Nanobody designs against a SecC motif-containing protein

The target is a SecC motif-containing protein from Thiomicrospira.

Target sequence: MNPNTATTPEELMRSRYAAFERKDFDYLVMTETNPEPMDADTKVWLASLTWCRLEIISAQGQQVEFNAYHLEQGVPYCLHERSDFVQNAQGQWLYDKGEVERIKLTIGRNDPCICQSGKKFKKCCGA

Starting nanobody, numbered sequentially rather than by an antibody scheme: QVQLQESGGGLVQAGGSLRLSCAASGRTSSIAYMGWFRQAPGKEREFVAAVSFFSDGTYNADSVKGRFTISRDNAKNTVSLQMNSLKPEDTAVYYCAATNHMLRFSSSIDYWGQGTQVTVSS

In silico complex, binder last:
């Protein structure tokens, strides 16, 4: 399990996004203020997702706002979150809570891919 | 900023069925999960079932698998719990619950309903 070395809320959020991509659910639990085990069904659902791109909208103080683009069963979504972060007694940054919304995207097979590779969707994340 | 209102509780004979509903109002766009907990007299509140507003995936406690079905209604901010093959041990106050937390439902409840009584007579 990778250690939590983040020095800002944005660094923590980027490290958590990487953990979503590599399916490191223990890291996700470890980096929350209330580190309780994740439900097995939630792990299965998260493992079925393909993460395409993280877009940081803003990072100010203890808050990060971002879009995380992903596919579920080939269907593209944007997960938008305004996340709050706190430091524990050791000064480590932890995810506290967030206001989450997920939007189903409409993207054509020949449209540019949501990952911004420059490829068409059908030739990239949509393959 | 989210209000939850249950309906559909009541008295039913063992082997019977009931359908509970929960309507969410207020700032509902950030809800990640909605579901149900229950509390029998003298016992701790326990998870019953939940649905993800992201995946529409459903989750049931082992004690109710195969008997209870949670679903979202056409309004998207309403969930229902169809309870079949009811047993006296299902007697409890049933609470609608909602969370903004994407990763887990049972440990991160942000909003609770007032509760509705379900009584199953033998």
């Amino acid at each position: 399990m990778n250690p939590n070395t983040a020095t800002t809320p944005e660094e923590l959020m980027r490290s958590r996004y990487a953990a979503f991509e590599r399916k490191d659910f223990d890291y996700l639990v470890m980096t929350e203020t209330n580190p309780e085990p994740m439900d097995a069904d939630t792990k299965v659902w998260l493992a079925s997702l393909t993460w395409c791109r993280l877009e940081i909208i803003s990072a100010q103080g203890q808050q990060v706002e971002f879009n995380a683009y992903h596919l579920e069963q080939g269907v593209p979504y944007c997960l938008h979150e305004r996340s709050d972060f706190v430091q524990n007694a050791q000064g480590q940054w932890l995810y506290d809570k967030g206001e989450v919304e997920r939007i189903k995207l409409t993207i054509g097979r020949n449209d540019p891919c949501i990952c911004q590779s420059g490829k068409k969707f059908k030739k990239c994340c949509g393959a | 900023q989210v209000q939850l209102q249950e309906s559909g509780g009541g008295l039913v004979q063992a082997g019977g069925s009931l359908r509970l509903s929960c309507a969410a109002s207020g700032r509902t766009s950030s809800i990640a999960y909605m579901g149900w907990f229950r509390q029998a007299p003298g016992k701790e509140r326990e998870f019953v079932a939940a649905v993800s507003f992201f995946s529409d995936g459903t989750y049931n406690a082992d004690s109710v698998k195969g008997r209870f079905t949670i679903s979202r209604d056409n309004a998207k901010n309403t969930v229902s719990l169809q309870m079949n093959s009811l047993k006296p041990e299902d007697t409890a106050v049933y609470y609608c619950a909602a969370t903004n937390h994407m990763l887990r439902f049972s440990s991160s409840i942000d909003y609770w309903g007032q509760g509705t009584q379900v009584t199953v007579s033998s």

All structures here are predicted, and every binding outcome is inferred from them rather than measured.

A quick pass on Tyr33→Arg, in the binder's CDR1, predicts better binding than the starting design. The tyrosine only grazes target Thr42, whereas the arginine hydrogen bonds to it and forms a salt bridge with target Asp39. Binder Leu103 also gains contact with target Leu46. A long, positive side chain seems to suit this acidic, polar spot better than an aromatic ring. Arg33 is carried forward.

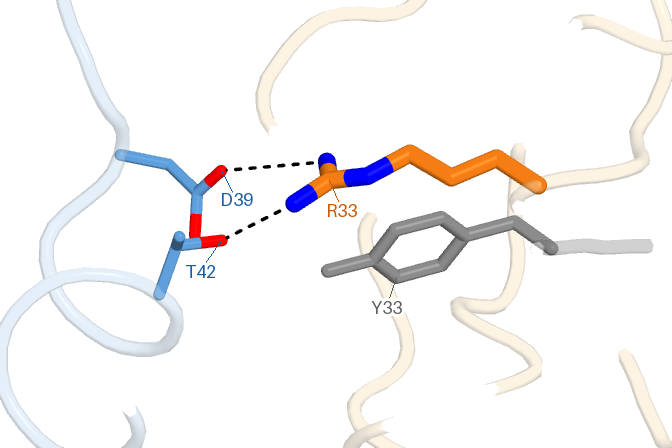
Tyr33→Arg beside target Asp39 and Thr42, with the old side chain in gray, the new one in orange and target residues in blue. Each close-up shows one of several predicted models, with close polar atoms joined by dashes; the text goes by what most predictions agree on, which may be fewer bonds.

Following Ser55→Arg in CDR2 and Arg104→Asp in CDR3, the target is expected to be bound far less well than by the best design so far. Binder Ser55 normally rests against target Trp45, while binder Arg104 lies along target Glu32 and Glu36, forming a salt bridge to Glu32 and a hydrogen bond to the target's Asn34 backbone. The variant cannot be placed reliably. Aspartate may be repelled by the glutamates, and arginine may crowd the tryptophan, but the two effects cannot be separated. Neither mutation is kept.

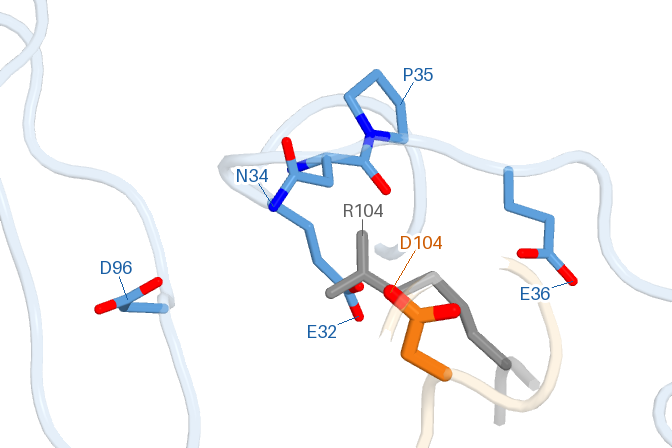
Arg104→Asp laid onto the earlier design's pose, near target Glu32, Asn34 and Glu36.

In the Phe54→Leu variant, altered in CDR2, the predicted interaction is weaker than in the best design so far. The phenylalanine sits against target Trp45 and Val100. Leucine keeps Trp45 but trades Val100 for contact and a backbone hydrogen bond with target Arg102, and binder Asn100 picks up target Glu99. These gains apparently do not make up for a broad aromatic ring on a hydrophobic surface. Phe54 stays.

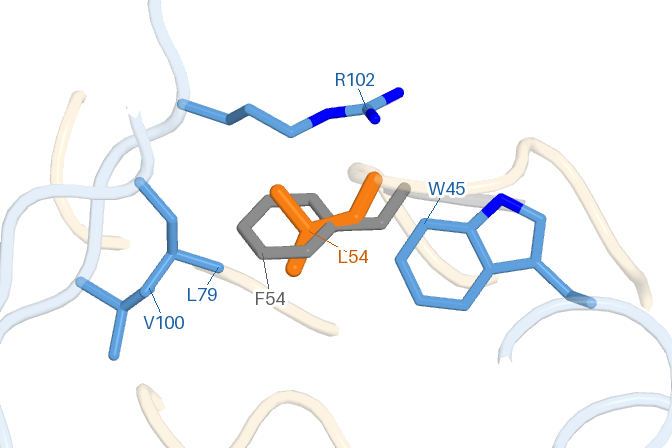
Phe54→Leu among target Trp45, Leu79, Val100 and Arg102.

The next mutation is Ser55→Gln in CDR2, and the modelled hold on the target is looser than that of the best design so far. Serine fits against target Trp45, but with glutamine the binding position is uncertain, leaving no new contacts to read. One possibility is that the longer side chain lacks room beside the indole ring. Ser55 is retained.

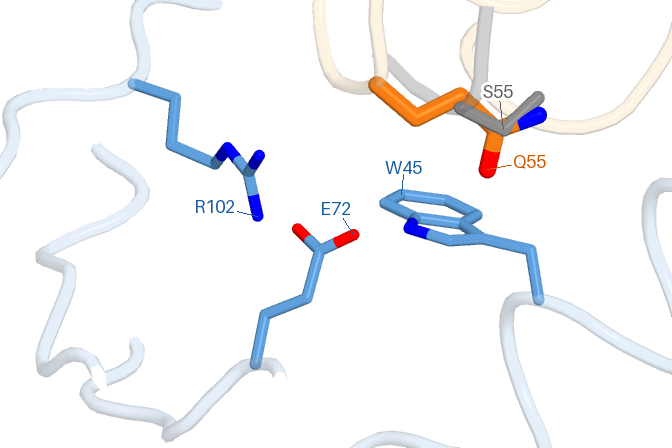
Ser55→Gln with target Trp45, Glu72 and Arg102.

A variant with Arg33→Tyr in CDR1 and Ser107→Thr in CDR3 is built from the best design so far, and is predicted to be much the weaker binder. No dependable complex emerges. The reversion gives up the arginine's bonds to target Asp39 and Thr42. Binder Ser107 hydrogen bonds to target Glu36 and the Asn34 backbone, an arrangement that threonine's extra methyl group could disturb. Since the reversion alone would just restore the starting design, the size of the drop suggests that threonine adds a cost. Both mutations are dropped.

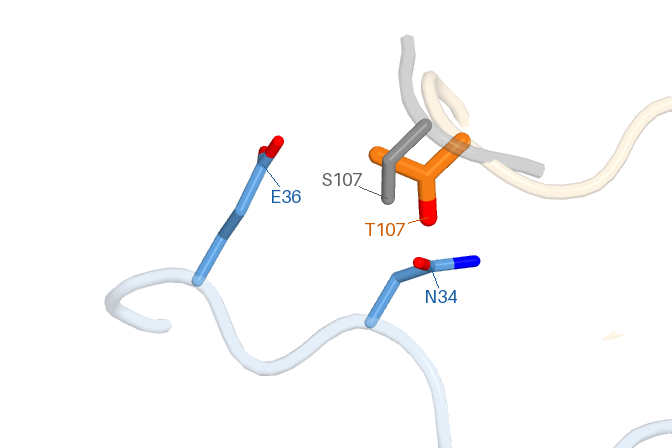
Ser107→Thr beside target Asn34 and Glu36.

If Arg104→Gly is made in CDR3 of the best design so far, binding is predicted to be severely compromised. Glycine removes the whole side chain that lies along target Glu32 and Glu36, and the binder no longer has a well-defined place on the target. Lost surface contact or a floppier loop could be responsible, so this does not show that the charge itself is needed. The mutation is discarded.

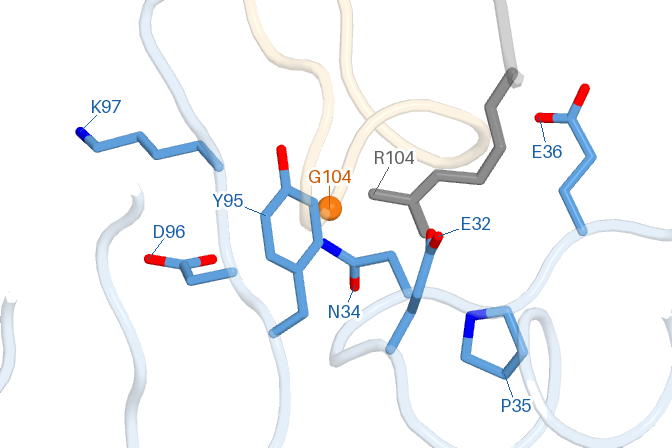
Arg104→Gly overlaid on the earlier design's pose, with target Glu32, Asn34 and Glu36 among the residues drawn.

A quick pass on Ser55→Leu in CDR2 predicts far poorer binding than the best design so far. A hydrophobic side chain might seem a natural partner for target Trp45, which the serine touches, yet the variant finds no trustworthy fit. Polar glutamine and nonpolar leucine both fall short here, which points to size more than polarity as the likely problem. Serine stays.

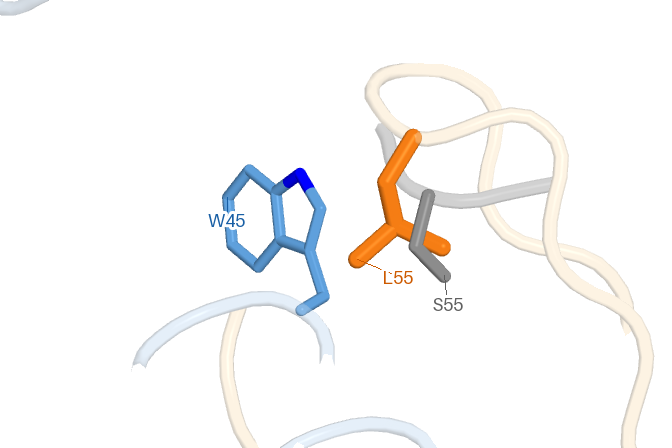
Ser55→Leu next to target Trp45.

Following Gly57→Ser in CDR2 and Arg104→Leu in CDR3, the target is expected to be bound better than by the best design so far. Ser57 brushes target Asp41, where glycine has no steady contact. Leu104 gives up the salt bridge and hydrogen bond but still lies against target Glu32 and Glu36, suggesting that covering this surface matters more than pairing charges. Elsewhere, binder Leu103 reaches target Leu28, and binder Arg27 is no longer close to the like charge of target Arg82. Neither mutation can be credited alone, and both are carried forward.

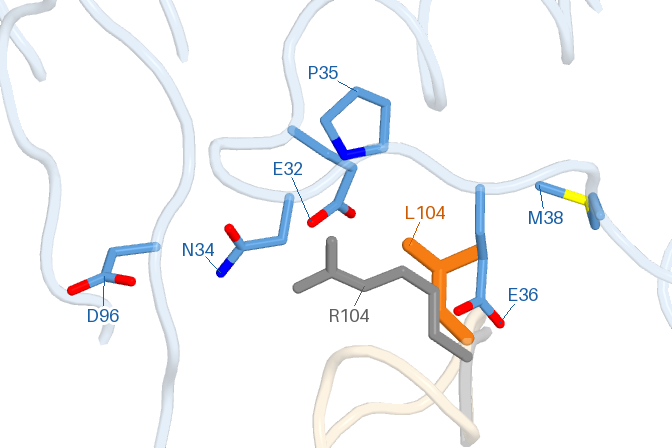
Arg104→Leu with target Glu32, Asn34, Glu36 and Met38.

In the variant with Ser30→Phe in CDR1 and Thr99→Ser in CDR3, the computed interaction is greatly weakened relative to the best design so far. Binder Ser30 only skims target Val100, and binder Thr99 has no lasting contact with the target. The variant's position is unresolved, and those sparse contacts do not explain the loss. Neither mutation is kept.

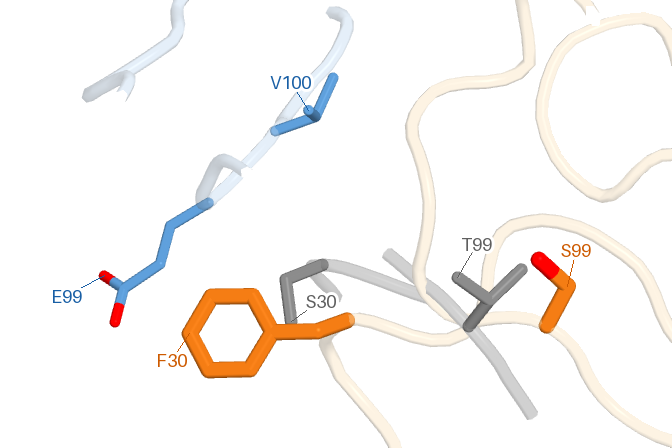
Ser30→Phe and Thr99→Ser with target Glu99 and Val100.

The mutation is now Ser30→Phe alone, and the predicted hold is far looser than that of the best design so far. Again the binder cannot be located with any certainty. Phenylalanine is therefore enough to cause a large loss, perhaps because its ring does not fit where serine just reaches target Val100. The effect of Thr99→Ser remains unknown, and Ser30 stays.

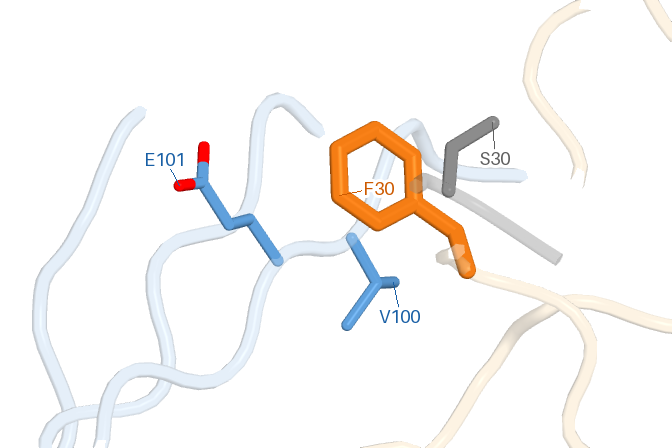
Ser30→Phe near target Val100 and Glu101.

A design with His101→Asn and Ser108→Thr, both in CDR3, is built from the best design so far and is predicted to be much the stronger binder. Asn101 keeps histidine's hydrogen bond to target Glu32 while losing its contact with target Tyr95. Thr108 lightly meets target Glu32 and Asn34, where serine has no steady partner. Binder Ser30 also gains contact with target Glu99, and binder Leu104 with target Met38. The loop may be settling more comfortably, though these modest changes neither fully explain the gain nor show which mutation drives it. Both are carried forward.

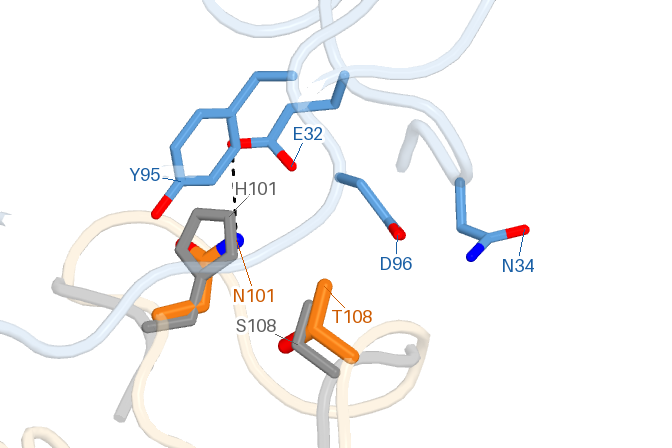
His101→Asn and Ser108→Thr with target Glu32, Asn34, Tyr95 and Asp96.

If Ser57→Asp in CDR2 and Ser107→Arg in CDR3 are made, binding is expected to fall far below that of the best design so far. The variant has no reliable binding geometry. Arginine replaces the small hydroxyl side chain nestled against target Asn34 and Glu36, probably disrupting the hydrogen bonds there, while aspartate would bring a negative charge near target Asp41. Either could account for the loss, and both are dropped.

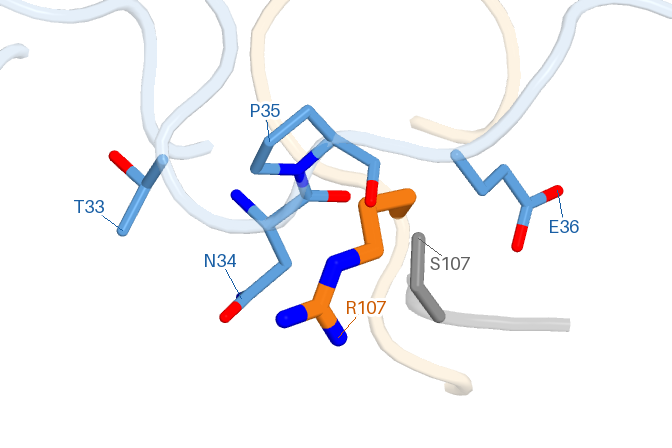
Ser107→Arg laid onto the earlier design's pose, beside target Thr33, Asn34, Pro35 and Glu36.

A quick pass on Ser55→Thr in CDR2 with Ser107→Ala in CDR3 predicts much worse binding than the best design so far. Both changes are chemically small, yet the complex becomes uncertain. Threonine adds a branch beside target Trp45, and alanine removes the hydroxyl from the hydrogen bond network at target Asn34 and Glu36. At least one of these serines seems closely fitted to its site, and both remain.

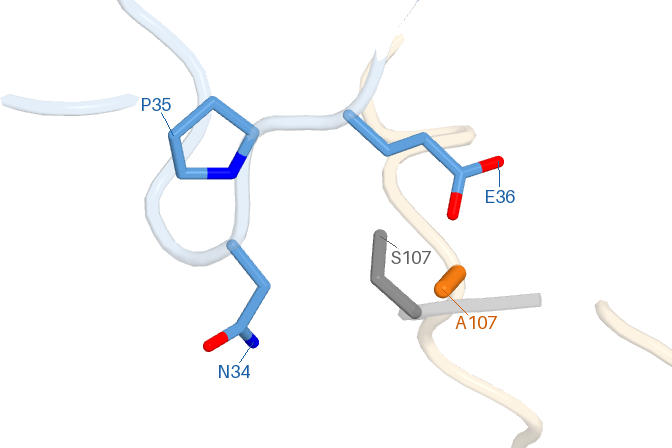
Ser107→Ala overlaid on the earlier design's pose, with target Asn34, Pro35 and Glu36.

Following Phe54→Lys in CDR2, the target is predicted to be bound far more weakly than by the best design so far. At this stage the phenylalanine contacts target Trp45, Leu79, Val100 and Arg102, with a backbone hydrogen bond to that arginine. Lysine retains only Trp45, the binder shifts, and binder Ser30 loses target Glu99. A flexible, charged chain is probably a poor match for a hydrophobic patch edged by a positive residue. Phe54 is kept.

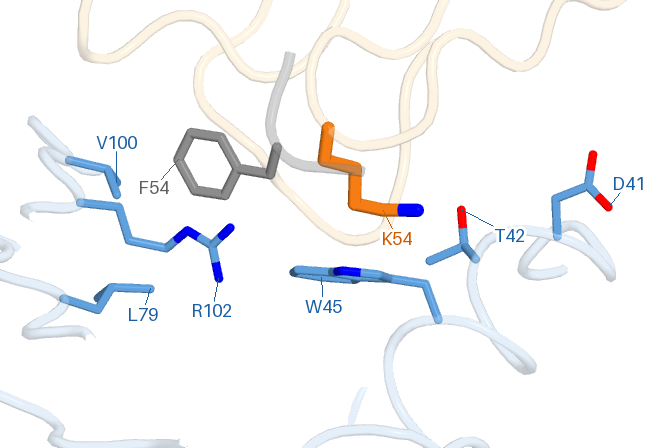
Phe54→Lys with target residues including Trp45, Leu79, Val100 and Arg102.

In the variant with Ser30→Ile in CDR1 and Tyr59→Val in CDR2, the modelled interaction is much weaker than in the best design so far. Each position keeps its partner, target Glu99 and Asp39 respectively, and binder Asn100 gains target Gly98. However, binder Phe54, Leu103 and Leu104 lose their respective contacts with target Leu79, Leu46 and Glu36. The cost may lie in poorer seating across the interface, with no way to assign it to one mutation. Both are discarded.

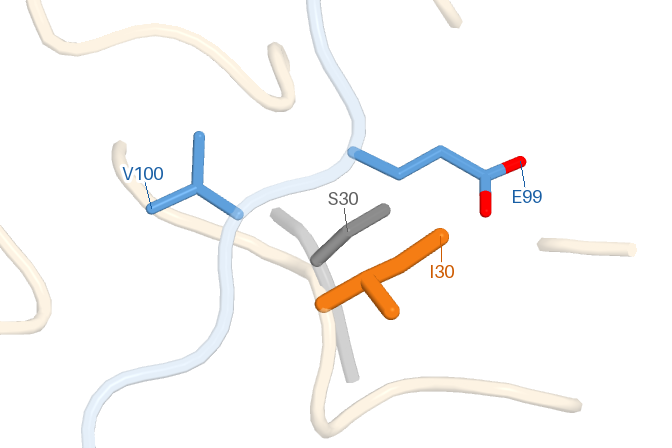
Ser30→Ile beside target Glu99 and Val100.

The next mutation is Leu103→Gln in CDR3, and the computed hold is far looser than that of the best design so far. The leucine nestles among target Phe20, Leu28, Met38 and Leu46, whereas the glutamine variant has no convincing placement. Burying an amide among these nonpolar side chains would probably strip away its water without supplying replacement hydrogen bonds. Leu103 stays.

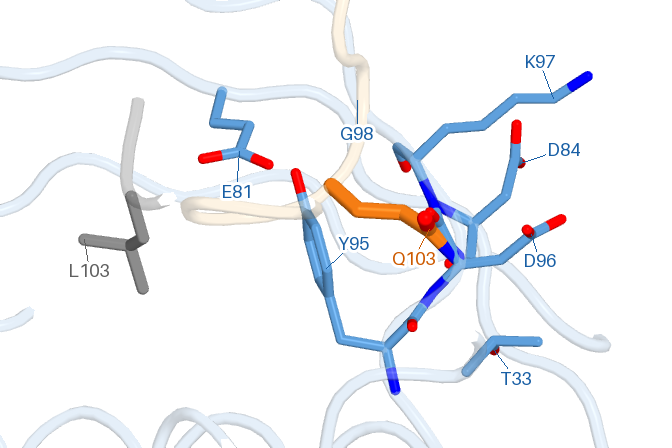
Leu103→Gln laid onto the earlier design's pose, with target residues including Thr33, Glu81, Tyr95 and Asp96.

A design with Leu103→Asp and Ser106→Val, both in CDR3, is built from the best design so far and is predicted to be by far the weaker binder. Its position on the target is unclear. Aspartate would put a charge into the hydrophobic pocket that leucine fills, which is usually costly. Binder Ser106 bonds to target Glu36 through its backbone, which valine could in principle still do, but valine's own effect is not isolated. Neither mutation is kept.

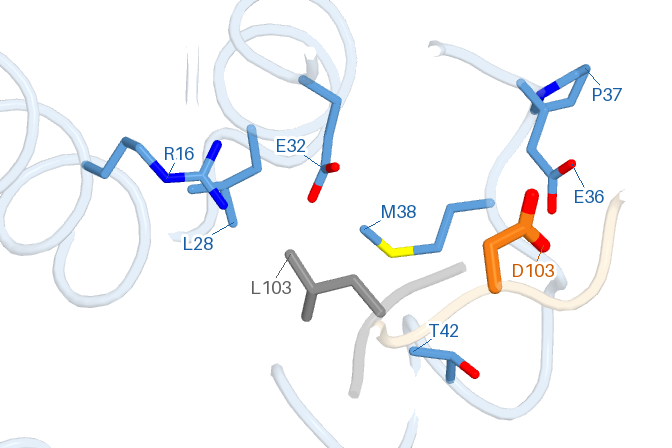
Leu103→Asp overlaid on the earlier design's pose, with target residues including Arg16, Leu28, Glu32 and Met38.

If Ser29→Ile in CDR1 and Ser57→Lys in CDR2 are made, predicted binding is badly compromised compared with the best design so far. Ile29 keeps serine's glancing contact with target Val100 and also brushes target Glu101. Lys57 rests more fully against target Asp41 than serine does, though without a salt bridge. These contacts do not explain the drop, and both mutations are set aside.

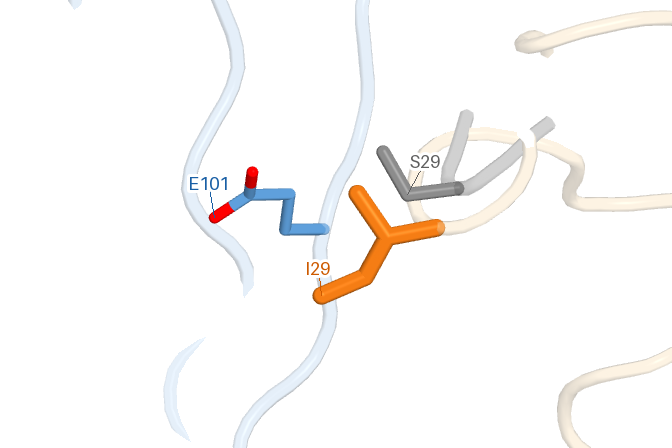
Ser29→Ile near target Glu101.

The best design overall carries Tyr33→Arg, Gly57→Ser, His101→Asn, Arg104→Leu and Ser108→Thr. Its interface is modelled with confidence, and it is predicted to bind far better than the starting nanobody.

Final sequence: QVQLQESGGGLVQAGGSLRLSCAASGRTSSIARMGWFRQAPGKEREFVAAVSFFSDSTYNADSVKGRFTISRDNAKNTVSLQMNSLKPEDTAVYYCAATNNMLLFSSTIDYWGQGTQVTVSS

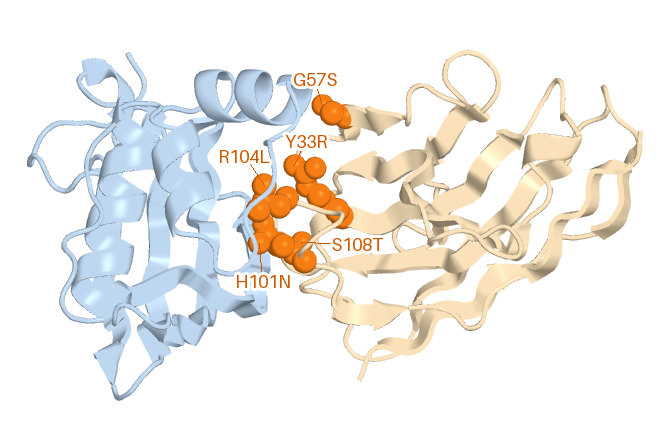
The whole final complex, with the target in pale blue, the binder in pale orange and side chains that differ from the start as orange spheres.

The predictions favor a hydrophobic center with closely fitted polar contacts around it. Binder position 54 does best with an aromatic ring against target Trp45, Leu79 and Val100, and position 103 with leucine among target Phe20, Leu28, Met38 and Leu46. Binder Met102, never varied, also covers target Trp45 and Leu79.

Around that center, they favor binder Arg33 reaching target Asp39 and Thr42, the one gain traced to a single mutation. Along the target's acidic loop, binder Asn101 hydrogen bonds to Glu32, while binder Ser107 and the backbone of Phe105 and Ser106 hold target Glu36. Binder position 104 appears to need enough side chain to cover those glutamates, without requiring a positive charge. The binder's Leu104 with Ser57, and Asn101 with Thr108, are supported only as pairs.

On the binder, the predictions argue against polar or charged residues at 103, leucine or lysine at 54, glycine at 104, and bulky replacements for the serines at 30 and 55. From paired mutations only, they also caution against aspartate at 104 and against replacing Ser107.